Reading side-chain replacements in an antibody Fv designed against a Bacillus transcriptional regulator

Target, a transcriptional regulator from the Bacillus subtilis group (possibly a single domain of it): MSKKTFKIKVKKEVFLRYIGERNLSLNQLSDQLGVAPSTTCRILKRDIDPGALFIAHAISTLNMPFEELFYIESLSN

Starting Fv: VH: QVQLVESGGGLVQPGGSLRLSCAASGFTVSSYTMSWVRQAPGKGLEWVSAIDGGSNRTYYADSVKGRFTISRDNSKNTLYLQMNSLRAEDTAVYYCARETDDPNALLADDVWGQGTLVTVSS VL: QSALTQPASVSGSPGQSITISCTGTSSFKLGNNFLSWYQQHPGKAPKLMIYGASNRPSGVSNRFSGSKSGNTASLTISGLQAGDEADYYCSSLGNSGTYVVFGTGTKVEIK

Predicted starting complex, target first:
Amino acid sequence: MSKKTFKIKVKKEVFLRYIGERNLSLNQLSDQLGVAPSTTCRILKRDIDPGALFIAHAISTLNMPFEELFYIESLSN
Amino acid sequence: QVQLVESGGGLVQPGGSLRLSCAASGFTVSSYTMSWVRQAPGKGLEWVSAIDGGSNRTYYADSVKGRFTISRDNSKNTLYLQMNSLRAEDTAVYYCARETDDPNALLADDVWGQGTLVTVSS
Amino acid sequence: QSALTQPASVSGSPGQSITISCTGTSSFKLGNNFLSWYQQHPGKAPKLMIYGASNRPSGVSNRFSGSKSGNTASLTISGLQAGDEADYYCSSLGNSGTYVVFGTGTKVEIK
Repeated sequence: MSKKTFKIKVKKEVFLRYIGERNLSLNQLSDQLGVAPSTTCRILKRDIDPGALFIAHAISTLNMPFEELFYIESLSN
Repeated sequence: QVQLVESGGGLVQPGGSLRLSCAASGFTVSSYTMSWVRQAPGKGLEWVSAIDGGSNRTYYADSVKGRFTISRDNSKNTLYLQMNSLRAEDTAVYYCARETDDPNALLADDVWGQGTLVTVSS
Repeated sequence: QSALTQPASVSGSPGQSITISCTGTSSFKLGNNFLSWYQQHPGKAPKLMIYGASNRPSGVSNRFSGSKSGNTASLTISGLQAGDEADYYCSSLGNSGTYVVFGTGTKVEIK
């Protein structure tokens, strides 16, 4: 029986369009989200998976539902 | 010391397939967003495809979607572009490129290979 | 059909300043964050000259400067030299479904 793993992924293009429409730097986005600049850089530039803090703050701060900013990826062995 | 070297270009007939390689040295390919950009003879630059570093998400221009596949082999530190169902319009020099290290830069490629020519002709 | 339009060519005399424009079409909003400029000499790969509308990478001469006003980006080359003769491309985040878009390209000629 194969083992399923679920990971939350960022819809990177949505975040890029958000900062582009508002002329925000990654550092300015970090300030708005209340996260460290290194967190935003890791997630949006280095494409590291987001943690619970980033997810909660993004949904609440950007006033956008989970499905618009994130998706669940299913991985099988 | 950071370098990208493309290979695998050549003459191929319409409907054929070709696999391009981009060997990287001086950095780890899986840590960066990598892109393929093409340039038809005498024409401008056209973005073709990209692959995210950590997430392995892939992106394709509409003109190649469904026909081209970007991938990488981390054990060989090499980026690939599998090109299927080739058309005359795909004739171009194909460059691979790496997104800059600068944490404040977005969608800016500062390392490029020399390019490899793909000619699609009967 | 590129969403970013550039003049086909711009010319200037040695030592002068020239400006290359890059304008988004009416349905395309050009932002600062993703705006880059590339220089390409014949037979060579592109070289990044400006990113984020106005920032120069390390090793790029301060004779190159970038700016954006409204939906038009500008690359200015001051103290024009023979080595500046090349093609120049702007680039940005594309519309939905396209990750990166390049401008139509501008040939800089020294007369």

The site is largely helical, taking in Lys12, Glu13, Leu16, Ile19, Gly20, Glu21, Leu26, Asn27, Cys41, Leu44, Lys45 and Arg46. Strands add Lys9, Val10, Tyr71, Glu73 and Leu75, and loops add Asn23, Leu24, Asp47 and Asp49. Binder residues are marked HC (heavy chain) or LC (light chain) and numbered sequentially along each chain; unmarked residues belong to the target.

At the start, CDR-H2 lies by Asp47, CDR-H3 engages Lys45 and Arg46 and reaches Leu16, and the light chain runs along the helix bearing Leu16 and Gly20. Each variant is compared with the parent, meaning the best design up to that point. All structures and rankings here come from computed predictions, not from measurements of binding.

1. LC N33D ranks about level with the parent. In CDR-L1, LC Asn33 hydrogen bonds to the backbone of Ile19 and Leu24, whereas the aspartate bonds to the backbone of Leu26 and rests against that residue. The pose shifts too, bringing HC Leu106 against Cys41 and Lys45 while LC Phe34 leaves Gly20. One polar arrangement seems to be traded for another of similar worth, and the starting design remains the parent.

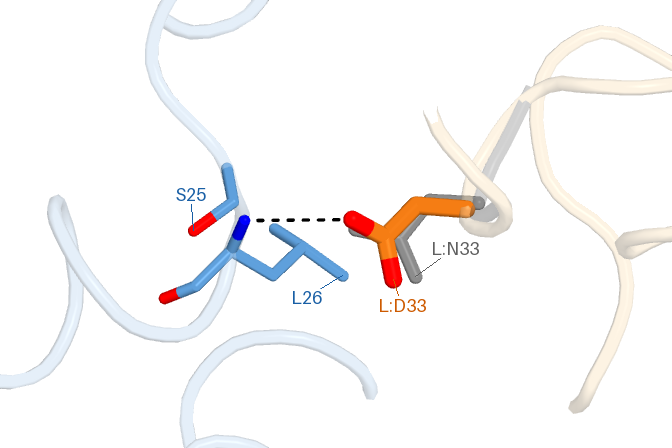
LC N33D near Ser25 and Leu26, with the old binder laid onto the new pose, the old side chain in gray, the new one in orange and target residues in blue. Here and below, any dashes link polar atoms that lie close in one sampled model; the discussion ignores those that don't recur across predictions.

2. LC Y99D is disfavored by the calculation. LC Tyr99, in CDR-L3, offers its hydroxyl to Lys12 and lies against Leu16, while the aspartate keeps no lasting contact with the target. An acid near a lysine can look attractive, but this one is probably too short to reach, and it cannot cover a leucine as a ring does.

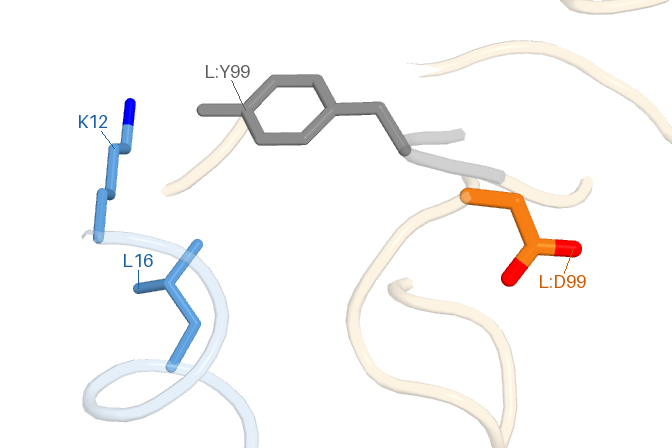
LC Y99D with target residues Lys12 and Leu16.

3. HC G53P + P103K + L107F ranks higher. In CDR-H2, HC Pro53 gives up the glycine's backbone hydrogen bond to Asp47 and nestles against Arg46 and Asp47. In CDR-H3, HC Lys103 meets Cys41, which the proline only grazed, and HC Phe107 takes over the leucine's contact with Leu16. HC Arg57 also leaves Tyr71 and forms a salt bridge with Asp47. Closer packing is a plausible reason for the gain, though this variant cannot divide the credit. All three replacements are carried forward.

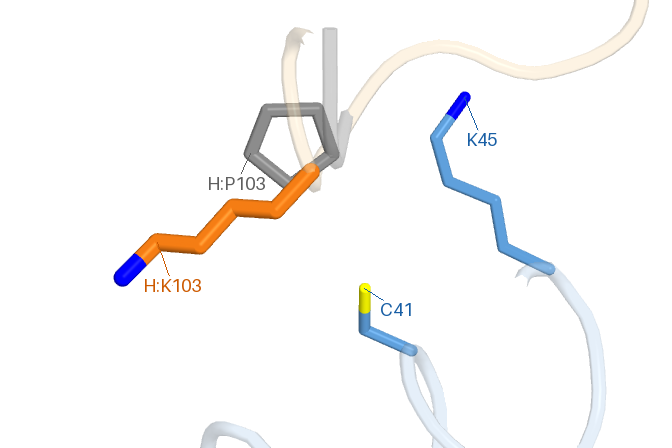
HC P103K with target residues Cys41 and Lys45.

4. The calculation favors LC N33L. The parent's asparagine touches Leu24 and hydrogen bonds to its backbone; the leucine drops that bond and settles against Ile19 and Leu26. Elsewhere, HC Tyr59 gains a hydrogen bond to Lys12 and HC Leu106 loses touch with Leu26. Since aspartate made no real difference at this position, the likely lesson is that these aliphatic target residues are better served by a hydrophobic partner than by polar bonds to the nearby backbone. LC Leu33 joins the parent.

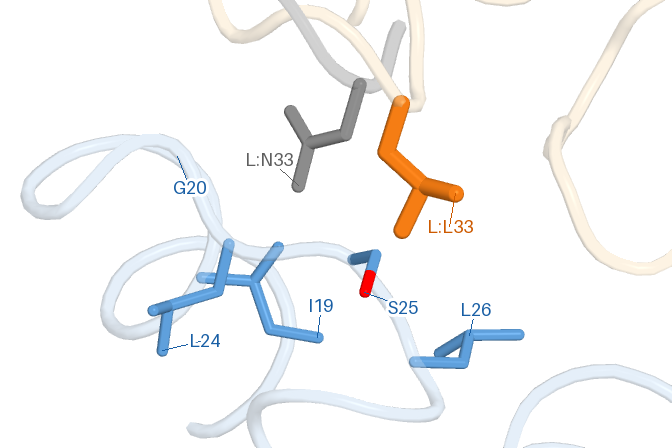
LC N33L with target residues Ile19, Gly20, Leu24, Ser25 and Leu26.

5. HC R57N + K103P ranks far lower. HC Arg57 both hydrogen bonds to the Val10 backbone and pairs with Asp47, whereas the shorter, neutral asparagine manages only a hydrogen bond to Asp47. Restoring proline at HC 103 weakens the contact with Cys41, and the bond from HC Tyr59 to Lys12 also goes. Losing the arginine's reach and charge is a reasonable suspect, but the proline may share the cost.

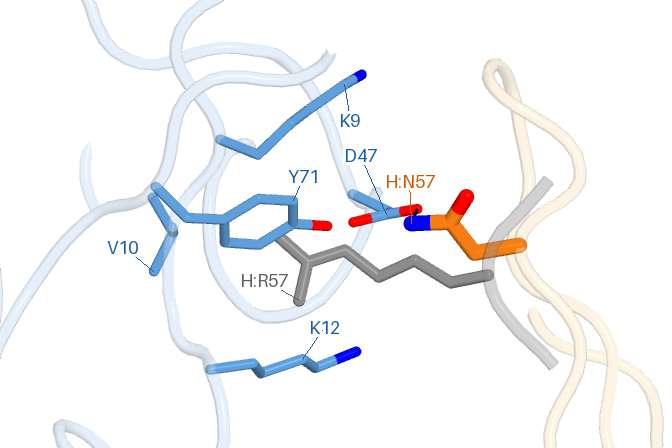
HC R57N with target residues Lys9, Val10, Lys12, Asp47 and Tyr71.

6. HC R57G + A105N is strongly disfavored. The prediction yields no reliable placement of the Fv, so only the old contacts can guide us. Glycine removes the side chain linking Val10 and Asp47. HC Ala105 bonds to Lys45 through its backbone, and a larger residue might disturb that part of CDR-H3. Both variants lacking HC Arg57 fall sharply, which suggests that it matters, although each carries a second replacement.

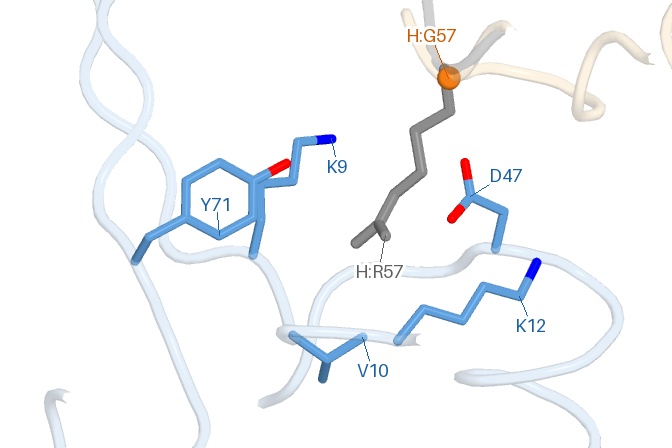
HC R57G, with the variant laid onto the earlier design's pose, near Lys9, Val10, Lys12, Asp47 and Tyr71.

7. HC D52H + G54R leaves the ranking essentially unchanged. HC Asp52 is in a mixed position, salt bridged to Lys12 but close to the like charge of Asp47. Histidine removes that repulsion and keeps a hydrogen bond to Lys12, at the price of the ion pair. HC Arg54 reaches Ile48 and the Arg46 backbone, where glycine had no stable contact, but HC Tyr59 loses Lys12 and LC Tyr99 loses Leu16. Gains and losses may simply cancel, and the parent stays.

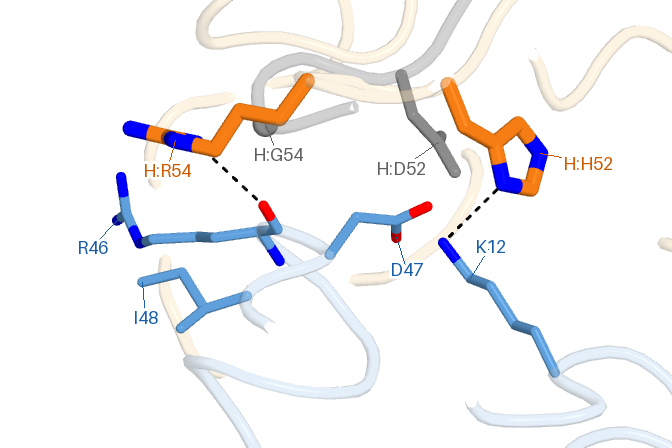
HC D52H + G54R with target residues Lys12, Arg46, Asp47 and Ile48.

8. With HC D52E + G54L + S55Y, the design ranks much lower. Glutamate preserves both the salt bridge to Lys12 and the unfavorable closeness to Asp47. HC Leu54 lies against Asp47 and Ile48, and HC Tyr55 trades the serine's hydrogen bond to Asp47 for contact with it and Lys9. Surrounding a carboxylate with greasy bulk while removing a bonding partner could be costly. The contacts lost by HC Tyr59 and LC Tyr99 were also lost in variant 7, so they are unlikely to explain the drop alone.

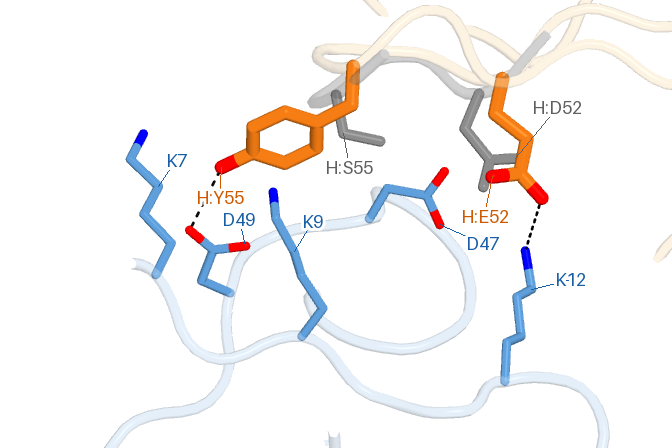
HC S55Y and D52E with target residues Lys7, Lys9, Lys12, Asp47 and Asp49.

9. HC T33D + L106D ranks far below the parent. No dependable model of the complex emerges. In the parent, HC Thr33 of CDR-H1 only brushes Lys45, while HC Leu106 rests against it. Acids might seem natural partners for a lysine, but HC Glu99 already fills that role, and HC 106 lies near Leu16, Leu26 and Leu44. Burying a charge there is a plausible problem, though the two replacements cannot be separated.

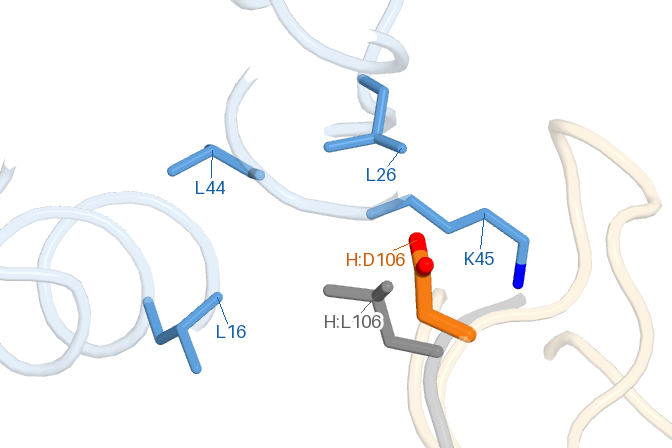
HC L106D, with the variant laid onto the earlier design's pose, near Leu16, Leu26, Leu44 and Lys45.

10. HC S55R + Y59Q is favored by the calculation. These CDR-H2 replacements remove the serine's hydrogen bond to Asp47 and the tyrosine's to Lys12. The glutamine finds no regular partner, and the arginine sits near the like charge of Lys9. HC Glu99 gains packing against Lys45, while HC Lys103 leaves Cys41 and LC Tyr99 leaves Leu16. The contacts do not explain the improvement; longer-range attraction to Asp47 and Asp49 is only a guess. Both replacements pass into the parent.

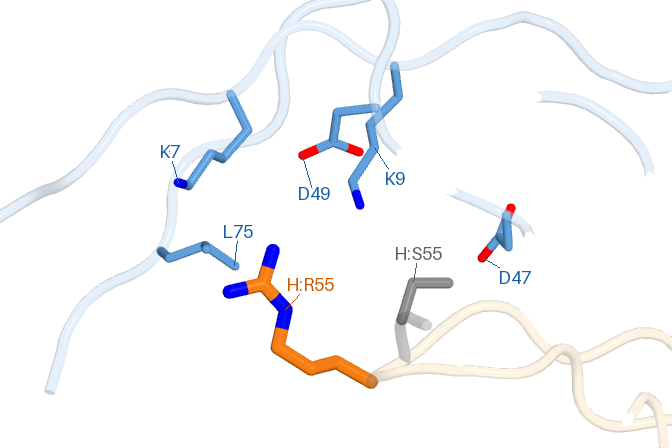
HC S55R with target residues Lys7, Lys9, Asp47, Asp49 and Leu75.

11. HC T100N + LC S96D + LC G97Y ranks lower. HC Asn100 keeps the backbone bond to Lys45 and adds a side-chain bond. In CDR-L3, LC Asp96 is as marginal to the interface as the serine was, while LC Tyr97 exchanges the glycine's backbone bond to Glu13 for contact with Leu16 and Arg17. HC Arg57 also slips off Lys12. The loop may need glycine's flexibility, or the new acid may be unwelcome near Glu13; either way, the added contacts do not bring a better rank.

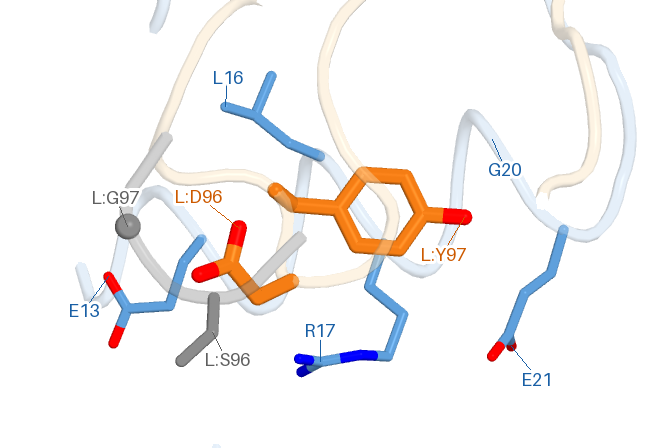
LC G97Y and S96D, with the old binder laid onto the new pose, near Glu13, Leu16, Arg17, Gly20 and Glu21.

12. The calculation heavily disfavors HC D52H + LC F34Q. It cannot place the Fv with confidence. In the parent, HC Asp52 pairs with Lys12, and the ring of LC Phe34 in CDR-L1 covers Leu16, Ile19 and Gly20, a nonpolar stretch of helix that should suit glutamine poorly. Histidine at HC 52 was tolerated in variant 7, so suspicion falls mainly on the lost ring, although that comparison involves another parent and another accompanying replacement.

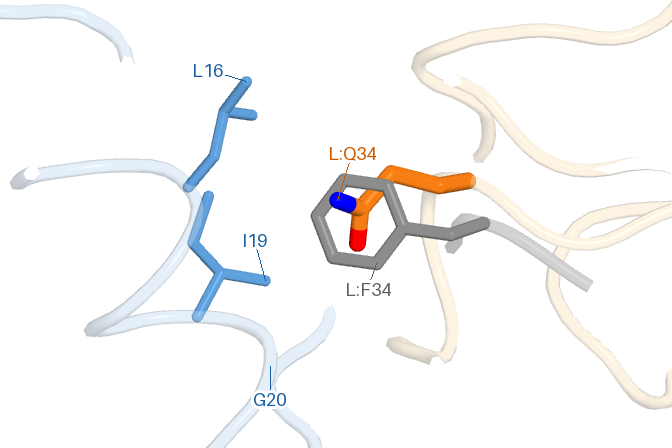
LC F34Q with target residues Leu16, Ile19 and Gly20.

13. HC P53H + D101Y + F107L also ranks far lower. HC His53 keeps the proline's contacts with Arg46 and Asp47 and adds a bond to the Arg46 backbone. HC Tyr101 lies against Arg46 and bonds to it through its own backbone, where the aspartate made only slight contact. HC Leu107, however, does not hold the phenylalanine's contact with Leu16. That is the evident loss, but the new residues around Arg46 could bring strain that contacts do not reveal.

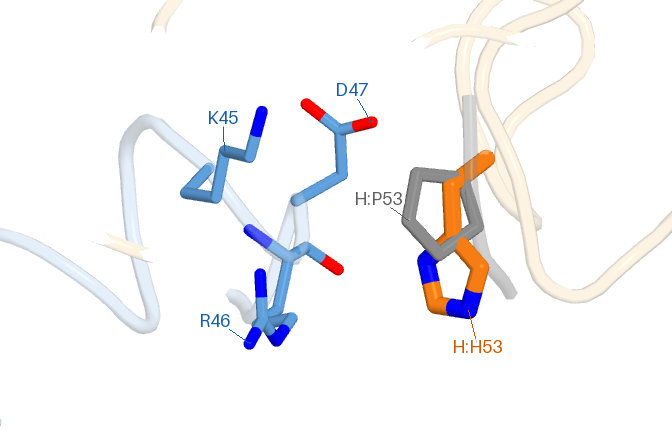
HC P53H with target residues Lys45, Arg46 and Asp47.

14. HC F107L on its own is disfavored. The leucine again fails to stay on Leu16, and HC Glu99 loses its packing against Lys45. Leucine did reach Leu16 in the starting design, but in this parent the larger ring appears to span the gap better. This supports a contribution from HC Phe107 in variant 3. The drop is smaller than in variant 13, suggesting that the other replacements there added a cost.

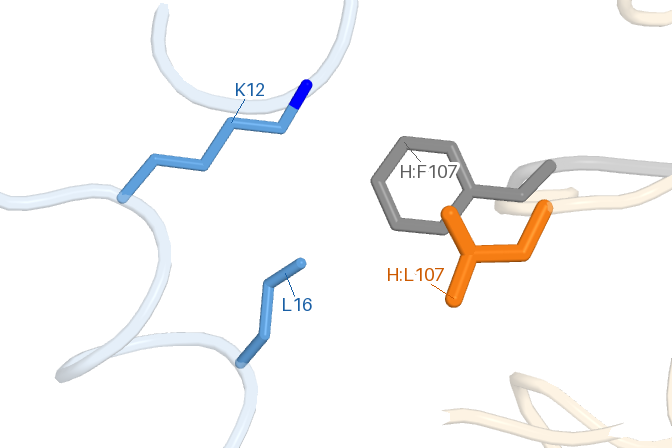
HC F107L with target residues Lys12 and Leu16.

15. LC F34W ranks below the parent. Tryptophan touches Leu16, Ile19 and Gly20 just as phenylalanine does, so the contacts leave the result unexplained. Glycine leaves a shallow spot on a helix where a ring can lie close, and the bulkier indole may fit it less neatly.

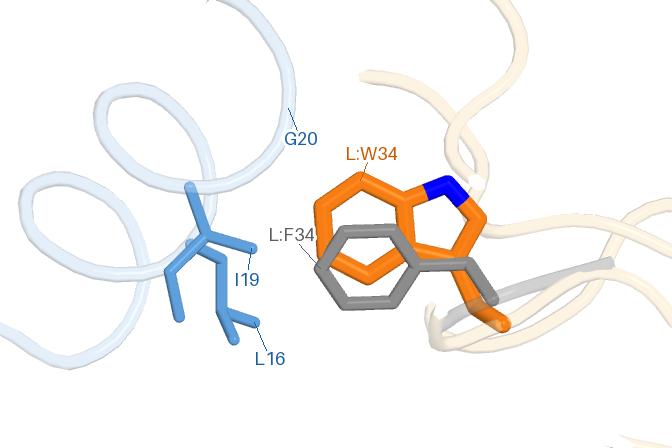
LC F34W with target residues Leu16, Ile19 and Gly20.

16. LC L93V is disfavored as well. LC Leu93 reaches from CDR-L3 to Leu16, whereas valine, a carbon shorter and branched nearer the backbone, makes no sustained contact. The packing of HC Glu99 against Lys45 also disappears. Being hydrophobic is apparently not enough here if the side chain falls short.

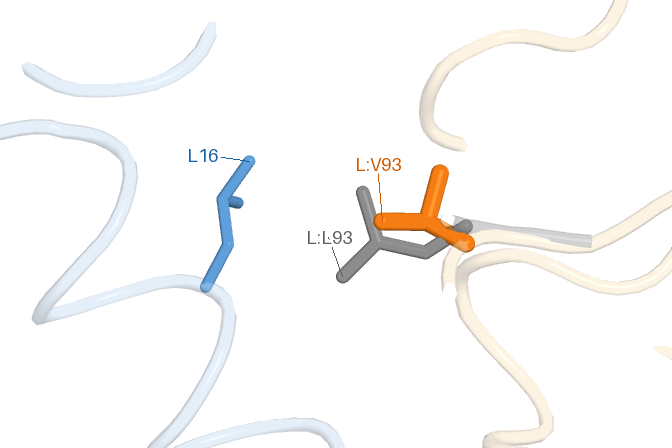
LC L93V with target residue Leu16.

17. HC N56R + F107H drops far down the ranking. HC Asn56 in CDR-H2 hydrogen bonds to Glu73, but the arginine forms no stable contact despite its complementary charge, perhaps because Lys9 is nearby. The smaller, more polar HC His107 loses Leu16, as leucine did. HC Arg57 also loses its bond to Val10, and HC Asp52 and HC Glu99 lose packing. Both replacements give up an interaction, so either could contribute.

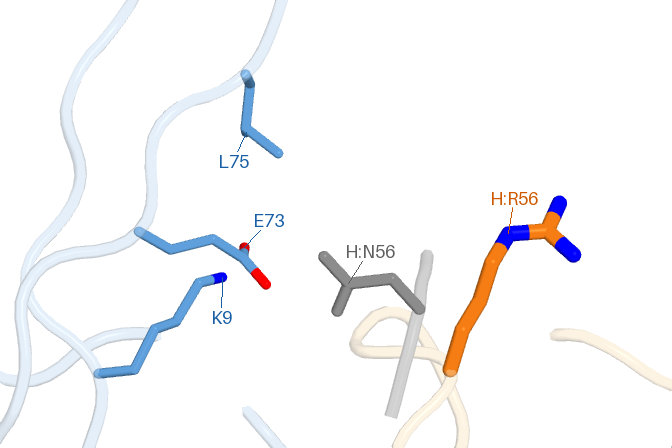
HC N56R with target residues Lys9, Glu73 and Leu75.

The best design overall is variant 10, carrying HC G53P + S55R + Y59Q + P103K + L107F and LC N33L. It ranks far higher than the start, and its interface is predicted with confidence.

Final Fv: VH: QVQLVESGGGLVQPGGSLRLSCAASGFTVSSYTMSWVRQAPGKGLEWVSAIDPGRNRTQYADSVKGRFTISRDNSKNTLYLQMNSLRAEDTAVYYCARETDDKNALFADDVWGQGTLVTVSS VL: QSALTQPASVSGSPGQSITISCTGTSSFKLGNLFLSWYQQHPGKAPKLMIYGASNRPSGVSNRFSGSKSGNTASLTISGLQAGDEADYYCSSLGNSGTYVVFGTGTKVEIK

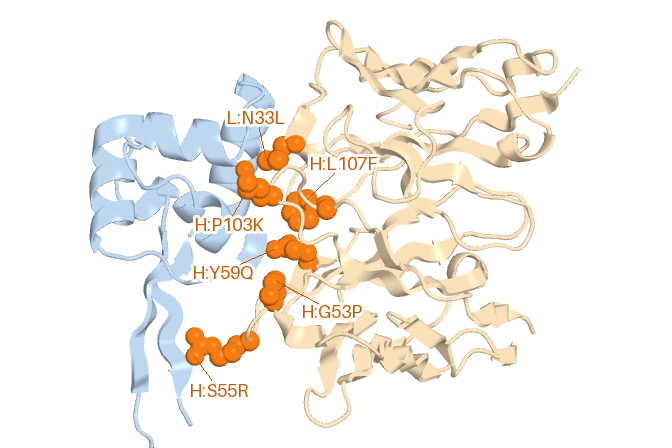
The whole final complex, with the target in pale blue, the binder in pale orange and the side chains that differ from the start as orange spheres.

So what does this target want? The predictions most clearly favor well-fitted hydrophobic cover over Leu16, Ile19, Gly20 and Leu26. Single replacements support leucine at LC 33, phenylalanine over tryptophan at LC 34, leucine over valine at LC 93, phenylalanine over leucine at HC 107, and tyrosine over aspartate at LC 99. HC Leu106 adds to this cover in the model.

On the polar side, the favored design holds Lys45 with HC Glu99 and the backbone of HC Thr100, HC Asp102 and HC Ala105. HC Arg57 links Val10 and Asp47, HC Asp52 pairs with Lys12, HC Asn56 bonds to Glu73, and LC Gly97 bonds to Glu13. HC Pro53, HC Arg55, HC Gln59 and HC Lys103 arrived in favored combinations, and their individual value is unknown.

The predictions argue against shortening the hydrophobic side chains around Leu16 or making them polar and, more tentatively, against removing HC Arg57 or crowding Asp47 with nonpolar bulk. Nor do they reliably reward a charge added simply because an opposite one lies nearby.